The target is a DUF2507 domain-containing protein from Gracilibacillus: MGQKQTNVATILANLHSTNSGYDVLRYFCLPDMLGKEADMVLYMMGKNLARQSECATTQEIQEFFRHTGWGELLLTTEKRKGYQFILEGEVVQARIETIQAIEFYLESGFLAESLTMIDNNQYECFVDLKQDHAKLEVITSS

The starting design is an 85-residue minibinder: GRPLTKLERQHAASEGLEENLAERKQRVQDFIAELEEFLEENKGNDAVAEEKEAARMAVGFSKQAVDAIEDLEEVYRAFEREMNQ

Here is the predicted structure of the unmutated complex.
């Protein structure tokens, strides 16, 4: 198989305080079906979702993250070349602690495309995974 | 087609191709069909309301995955056109 997967029973046992149906689908079912393409498919899904959601401000992006259960999104740096955010909170910490090979491509694609639409400037978003949160680095694409 | 993003180019350039992308799409479509069958079989059955709600969410999310797979198919086709110039 080549991939590390957290089994369904572990997700259900450890992520009760999150939307466990979503977590099983997102972190088990979809990676299982998509294999090595899962990360890029998720990133594109995030961009498509941003186009449908049309968040007009960073506050609306933050509210979307909270409403969907993706976690608490905090803007930490705004600079000429882009943005830095932290994705944090109990649900994020639980996912990082529970899911092997945890990723945030759906969230990253959403954030990149939302800011692309807001600023009318092309961005991509990269993740720096930490012990209990994720840093999301939004940079201009060249 | 639209210009490829930087990340799309890096992905396409680093993967050995993916002849199986249509097969992965079909696998997701089969999953959707199973969920839709469950929903139809239980249309009036309130005893499984939570399962039906989970299935509806899974159908919606999985359909978005199919759309993204189709976008990725176009990424590979666009990259191939660039390589054949």
């Amino acid at each position: 198989m080549g991939q590390k997967q957290t089994n369904v029973a572990t997700i259900l046992a450890n992520l009760h305080s999150t939307n466990s149906g979503y977590d099983v689908l997102r972190y088990f079912c979809l990676p299982d079906m998509l294999g090595k393409e899962a990360d890029m498919v998720l990133y594109m899904m995030g961009k498509n979702l941003a186009r449908q959601s049309e968040c007009a401000t960073t506050q609306e992006i933050q509210e979307f993250f909270r409403h969907t259960g993706w976690g608490e999104l905090l803007l930490t740096t705004e600079k000429r070349k882009g943005y830095q955010f932290i994705l944090e909170g109990e649900v994020v910490q639980a996912r990082i602690e529970t899911i092997q090979a945890i990723e945030f491509y759906l969230e990253s694609g959403f954030l990149a495309e939302s800011l692309t639409m807001i600023d009318n400037n092309q961005y991509e978003c990269f993740v720096d995974l930490k012990q209990d949160h994720a840093k999301l680095e939004v940079i201009t694409s060249s | 087609g639209r210009p490829l993003t930087k990340l799309e180019r890096q992905h396409a350039a680093s993967e050995g191709l993916e002849e199986n992308l249509a097969e992965r799409k079909q696998r997701v479509q089969d999953f959707i069909a199973e969920l839709e069958e469950f929903l139809e079989e239980n249309k009036g059955n309130d005893a499984v309301a939570e399962e039906k709600e989970a299935a509806r969410m899974a159908v919606g999310f999985s359909k978005q995955a199919v759309d993204a797979i189709e976008d990725l198919e176009e990424v590979y086709r666009a990259f191939e056109r660039e390589m054949n110039q």

The site is largely helical. Target residues Y22, L25, L30, M33, L34, V41, M44 and M45 form a hydrophobic surface, accompanied by the polar D32, K36, E37 and N48. The binder covers it mainly with helices 2 and 3, while helix 1 reaches target M40 and Y43. All structures here are predicted, and every statement about binding is computed from them rather than measured. Each variant is compared with the working design, the best one up to that point.

## Design 1: T5R

With T5R, the binder is predicted to bind the target less avidly. Binder T5, in a loop, grazes target Q122 and E124, whereas arginine finds no stable partner. The pose shifts and helix 1 loses packing against target Y43 and M40, so threonine stays.

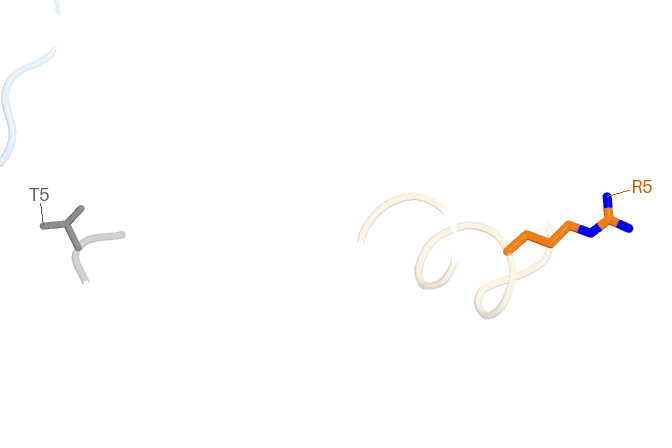
T5R, with the old binder laid onto the new pose, the old side chain gray and the new one orange; target residues, blue in other close-ups, are too distant to be drawn. In every panel, a dashed line is a polar contact in that particular model; some don't hold up in repeat predictions, and the text doesn't count them.

## Design 2: D71L

For the D71L variant, predicted affinity falls sharply. Binder D71, on helix 3, rests against target M44 and hydrogen-bonds to target N48. Leucine cannot make that bond, which may explain why the variant has no reliable placement.

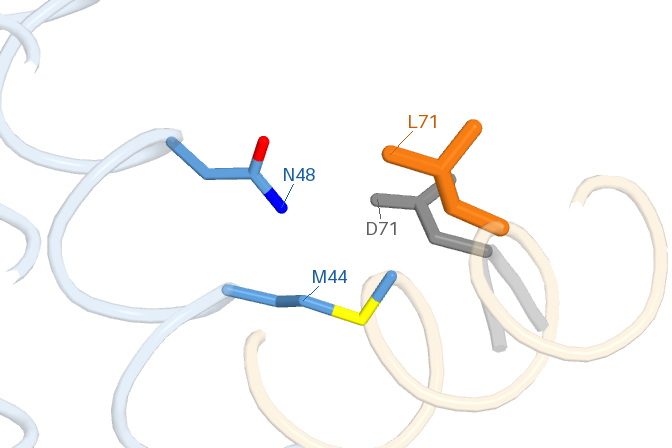
D71L, laid onto the earlier pose, with target M44 and N48.

## Design 3: R27Y

Per the model, R27Y probably lowers affinity. On helix 2, arginine forms a salt bridge with target D32 and lies along target M33. The neutral, more rigid tyrosine only brushes M33, and binder R24 and F31 also lose contacts.

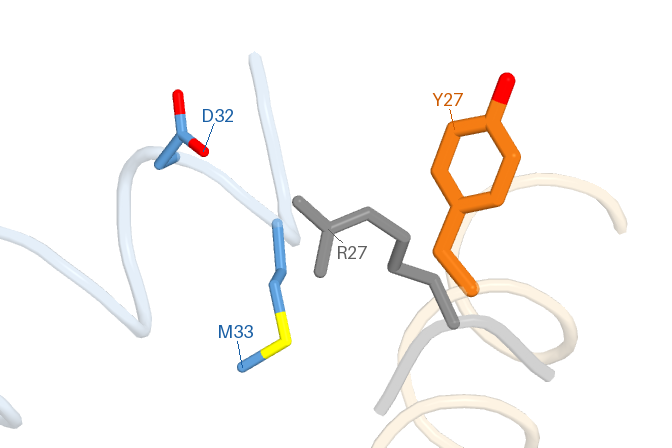
R27Y beside target D32 and M33.

## Design 4: A68I

With A68I, the binder is expected to bind far less avidly. This helix 3 alanine sits against target V41, M44 and M45. No dependable pose emerges with isoleucine, suggesting that the surface, although hydrophobic, leaves no room for a branched side chain.

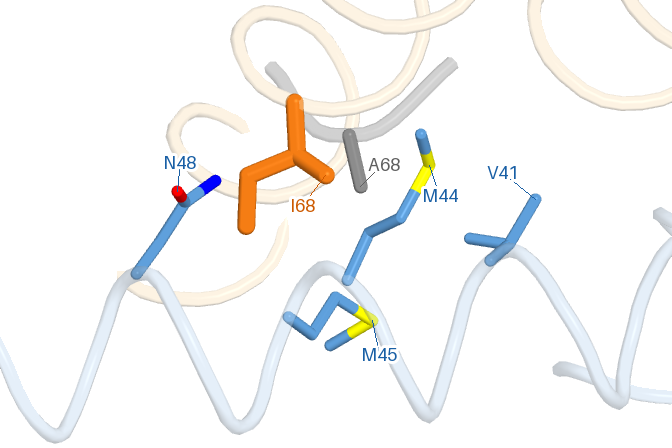
A68I, laid onto the earlier pose, with target V41, M44, M45 and N48.

## Design 5: E8P/A65V

For E8P/A65V, computed affinity drops steeply. Binder E8 has only glancing contact with target M40 and M44, while A65 fits against target L30 and M45. The variant cannot be placed with confidence. Proline may distort helix 1 and valine may crowd the helix 3 interface, but the effects are not separated.

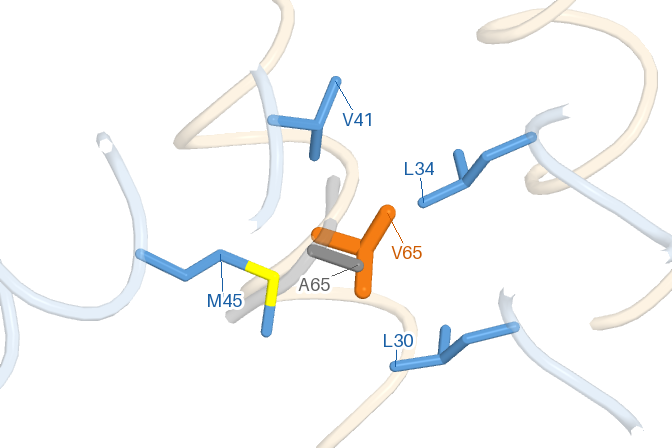
A65V with target L30, L34, V41 and M45.

## Design 6: F61E

The model indicates that F61E greatly lowers affinity. From helix 3, the phenylalanine ring nestles among target Y22, L25, R26, L30, M45 and L106. Glutamate yields no convincing complex, plausibly because burying a charge in this mostly nonpolar pocket is costly.

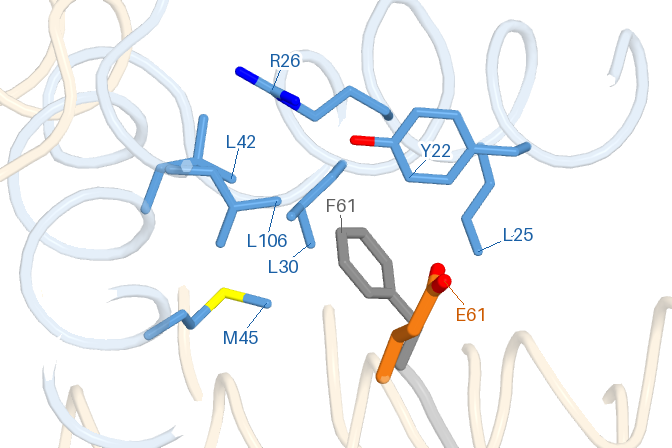
F61E, laid onto the earlier pose, with target Y22, L25, R26, L30, L42, M45 and L106.

## Design 7: Q64M

With Q64M, the modelled binder may well bind more avidly. The helix 3 glutamine only skims target M45, L49 and Q52, whereas methionine packs against L49. A flexible nonpolar chain seems to suit that leucine, even though binder A65 loses its contact with target L30. Q64M is carried forward, the first change to the working design.

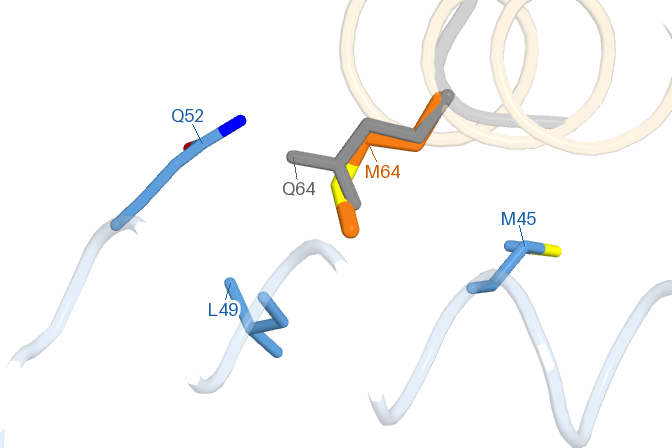
Q64M with target M45, L49 and Q52.

## Design 8: K6Q/V28A

For K6Q/V28A, predicted affinity falls far below that of the working design. Position 6, on helix 1, makes no lasting contact in either form, and position 28, on helix 2, still touches target M33. However, binder F31 loses target L25, and F61 loses target R26 and M45. Valine's bulk may support the surrounding packing, although neither mutation is tested alone.

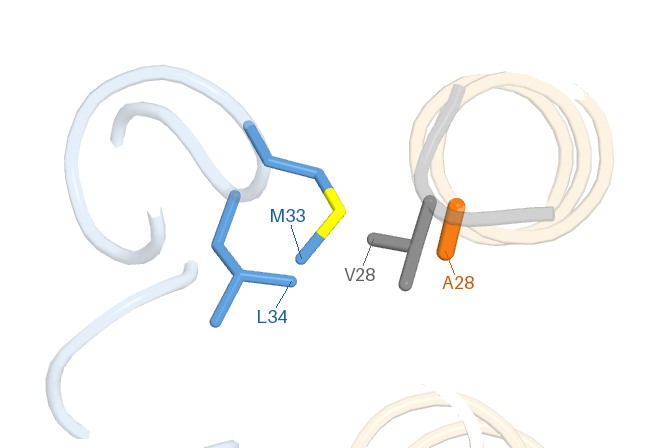
V28A beside target M33 and L34.

## Design 9: R24A

Per the model, R24A probably boosts affinity. This helix 2 arginine hydrogen-bonds to the backbone of target L34 and lies against L34 and E37; alanine keeps only the L34 packing. Binder H11 now hydrogen-bonds to target E37, binder L17 packs against it, and binder R27 bonds to the backbone of target M33, although V28 loses its contact there. Removing the long side chain may let its neighbours settle better. The working design becomes R24A/Q64M.

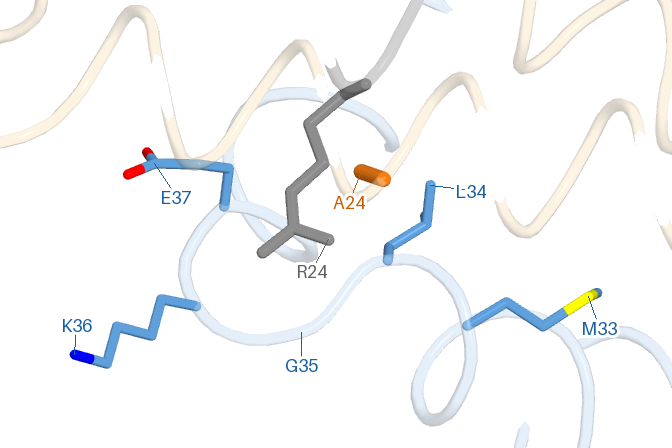
R24A with target M33, L34, G35, K36 and E37.

## Design 10: F61Y/A68G

With F61Y/A68G, predicted binding is much weaker. The pose shifts, and neither new helix 3 residue holds a steady target contact. The tyrosine hydroxyl may fit poorly in the pocket that F61 occupied, while glycine removes the methyl facing target M44 and M45 and can destabilize a helix. Either could be responsible.

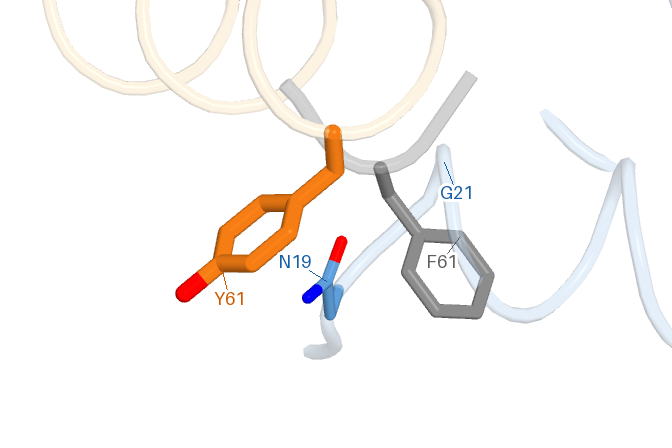
F61Y, with the old binder laid onto the new pose, near target N19 and G21.

## Design 11: I69F

For the I69F variant, modelled affinity falls substantially. Both side chains reach target L34 and V41 from helix 3, so the local contacts do not explain the loss. The ring may displace the binder slightly, since F61 loses target R26 and M45, and L7 loses target M40.

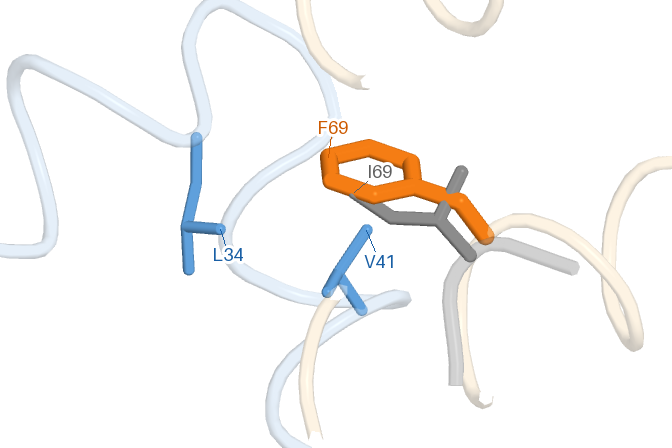
I69F against target L34 and V41.

## Design 12: E34A

According to the model, E34A probably leaves affinity about the same. The helix 2 glutamate scarcely reaches target K4 and V8, and alanine makes no stable contact. The position appears peripheral, although binder I69 loses its packing on target L34. The mutation is not kept.

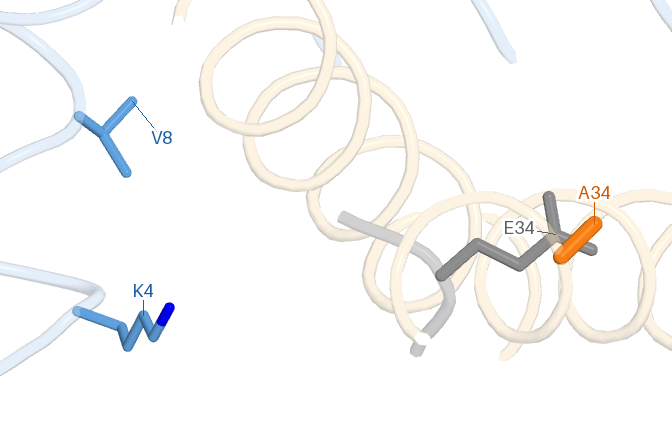
E34A near target K4 and V8.

## Design 13: F61M/M64Q

With F61M/M64Q, the binder is predicted to bind much as before. Binder M61 retains target Y22, L25, R26 and L30 but not M45 or L106, and the restored Q64 only grazes target M45 and L49. Elsewhere, binder N20 and M57 gain contacts while R27 and A65 lose some. Methionine seems a workable pocket filler in this pairing, but the working design keeps F61 and M64.

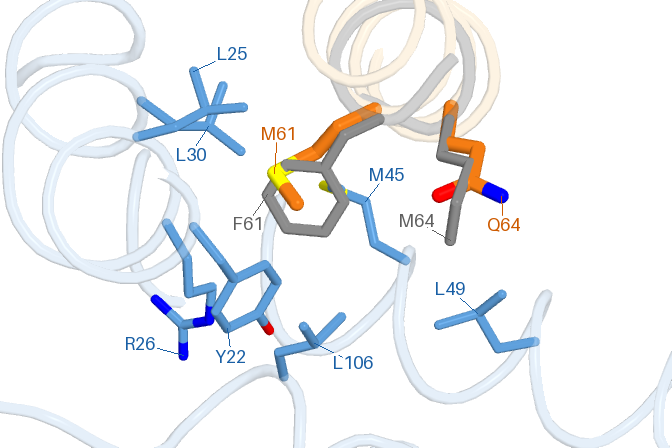
F61M/M64Q with target Y22, L25, R26, L30, M45, L49 and L106.

## Design 14: E41Q/A65I

For E41Q/A65I, expected affinity falls sharply. Position 41, on helix 2, loses a hydrogen bond to target Q5, and I65 keeps target M45 but not L30. Binder T5 gains contacts, while F61 loses target Y22 and R26 and H11 loses its bond to target E37. Crowding at position 65 would fit both this result and E8P/A65V, though neither isolates it.

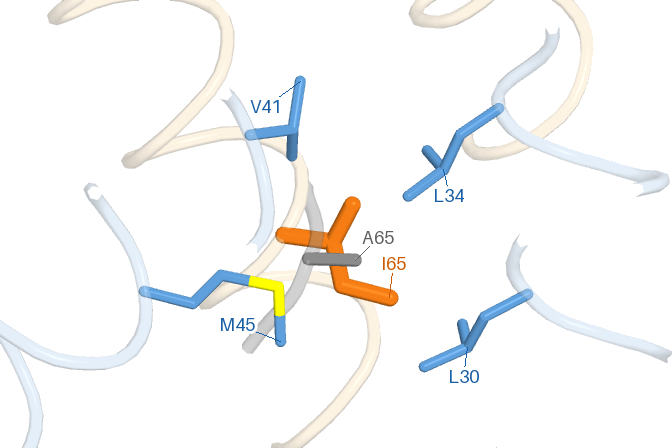
A65I with target L30, L34, V41 and M45.

## Design 15: R27K/E50D

Per the model, R27K/E50D probably has little effect on affinity. Lysine preserves the packing on target M33 without the backbone hydrogen bond, and binder V28 regains that methionine. On helix 3, the shorter D50 no longer reaches target H16. Read alongside R27Y, this suggests that position 27 suits a long, flexible, basic side chain. Neither mutation is retained.

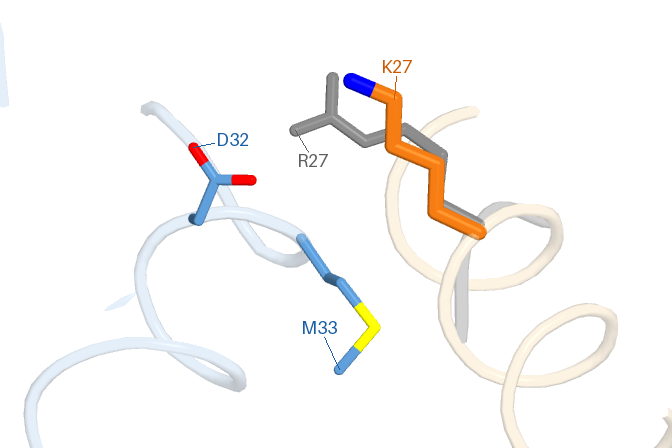
R27K beside target D32 and M33.

## Design 16: E34M/A58K

With E34M/A58K, the binder is computed to bind far less avidly. Both original residues make only marginal contacts, E34 with target K4 and V8 and A58, on helix 3, with target L25, yet the variant has no reliable pose. Because E34A was tolerated, a long, charged lysine facing a nonpolar surface is the likelier cause, though methionine could contribute.

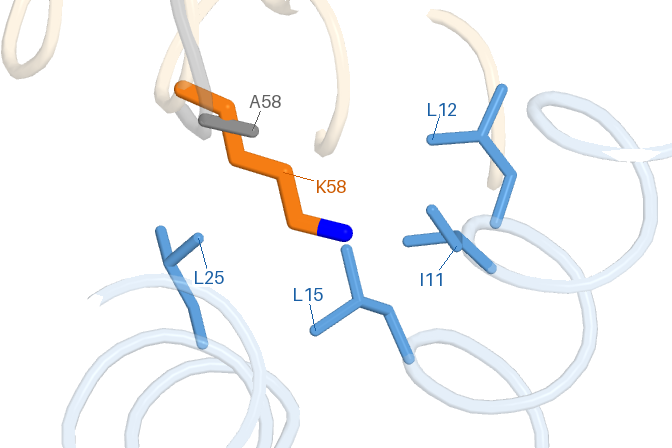
A58K, laid onto the earlier pose, with target I11, L12, L15 and L25.

## Design 17: L17V/F79Y

For L17V/F79Y, predicted affinity rises. On helix 2, L17 packs against target E37, which valine only brushes, and position 79, on helix 3, has no steady target contact in either form. The contacts do not explain the gain, and neither mutation can be credited alone. Both are carried forward.

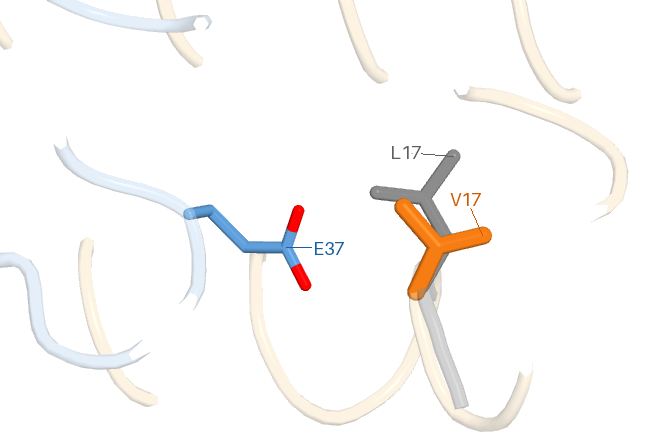
L17V beside target E37.

## What the target favors

The best design overall is L17V/R24A/Q64M/F79Y, which has a confidently modelled interface and is predicted to bind far better than the start: GRPLTKLERQHAASEGVEENLAEAKQRVQDFIAELEEFLEENKGNDAVAEEKEAARMAVGFSKMAVDAIEDLEEVYRAYEREMNQ

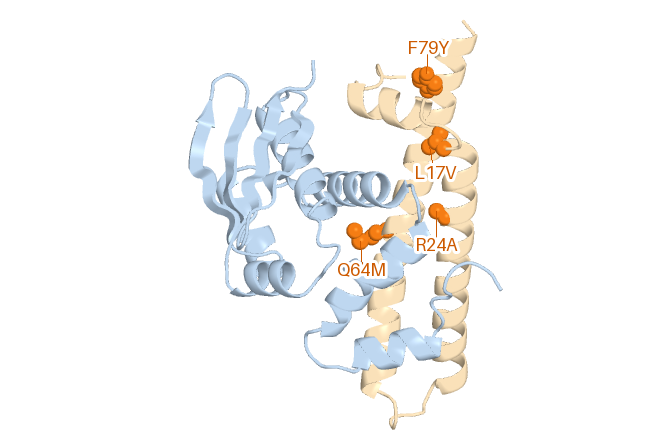
The final complex, with the target pale blue, the binder pale orange and side chains that differ from the start as orange spheres.

The predictions favor an interface carried by binder helix 3. Position 61 needs a sizeable hydrophobic side chain, phenylalanine or possibly methionine, for the pocket around target Y22, L25 and L30. Methionine at 64 suits target L49, isoleucine at 69 suits target L34 and V41, and aspartate at 71 supplies a hydrogen bond to target N48. Alanine is preferred at 68 and, on the evidence of paired mutations, at 58 and 65.

On helix 2, the predictions favor alanine at 24, arginine or perhaps lysine at 27, and probably valine at 28, all near target M33 and L34. Binder H11 and N20 hydrogen-bond to target E37 in the final model, and threonine is preferred to arginine at position 5. The changes to avoid are a negative charge at 61, leucine at 71, aromatic rings at 27 or 69, and added bulk where the helix 3 alanines face the target.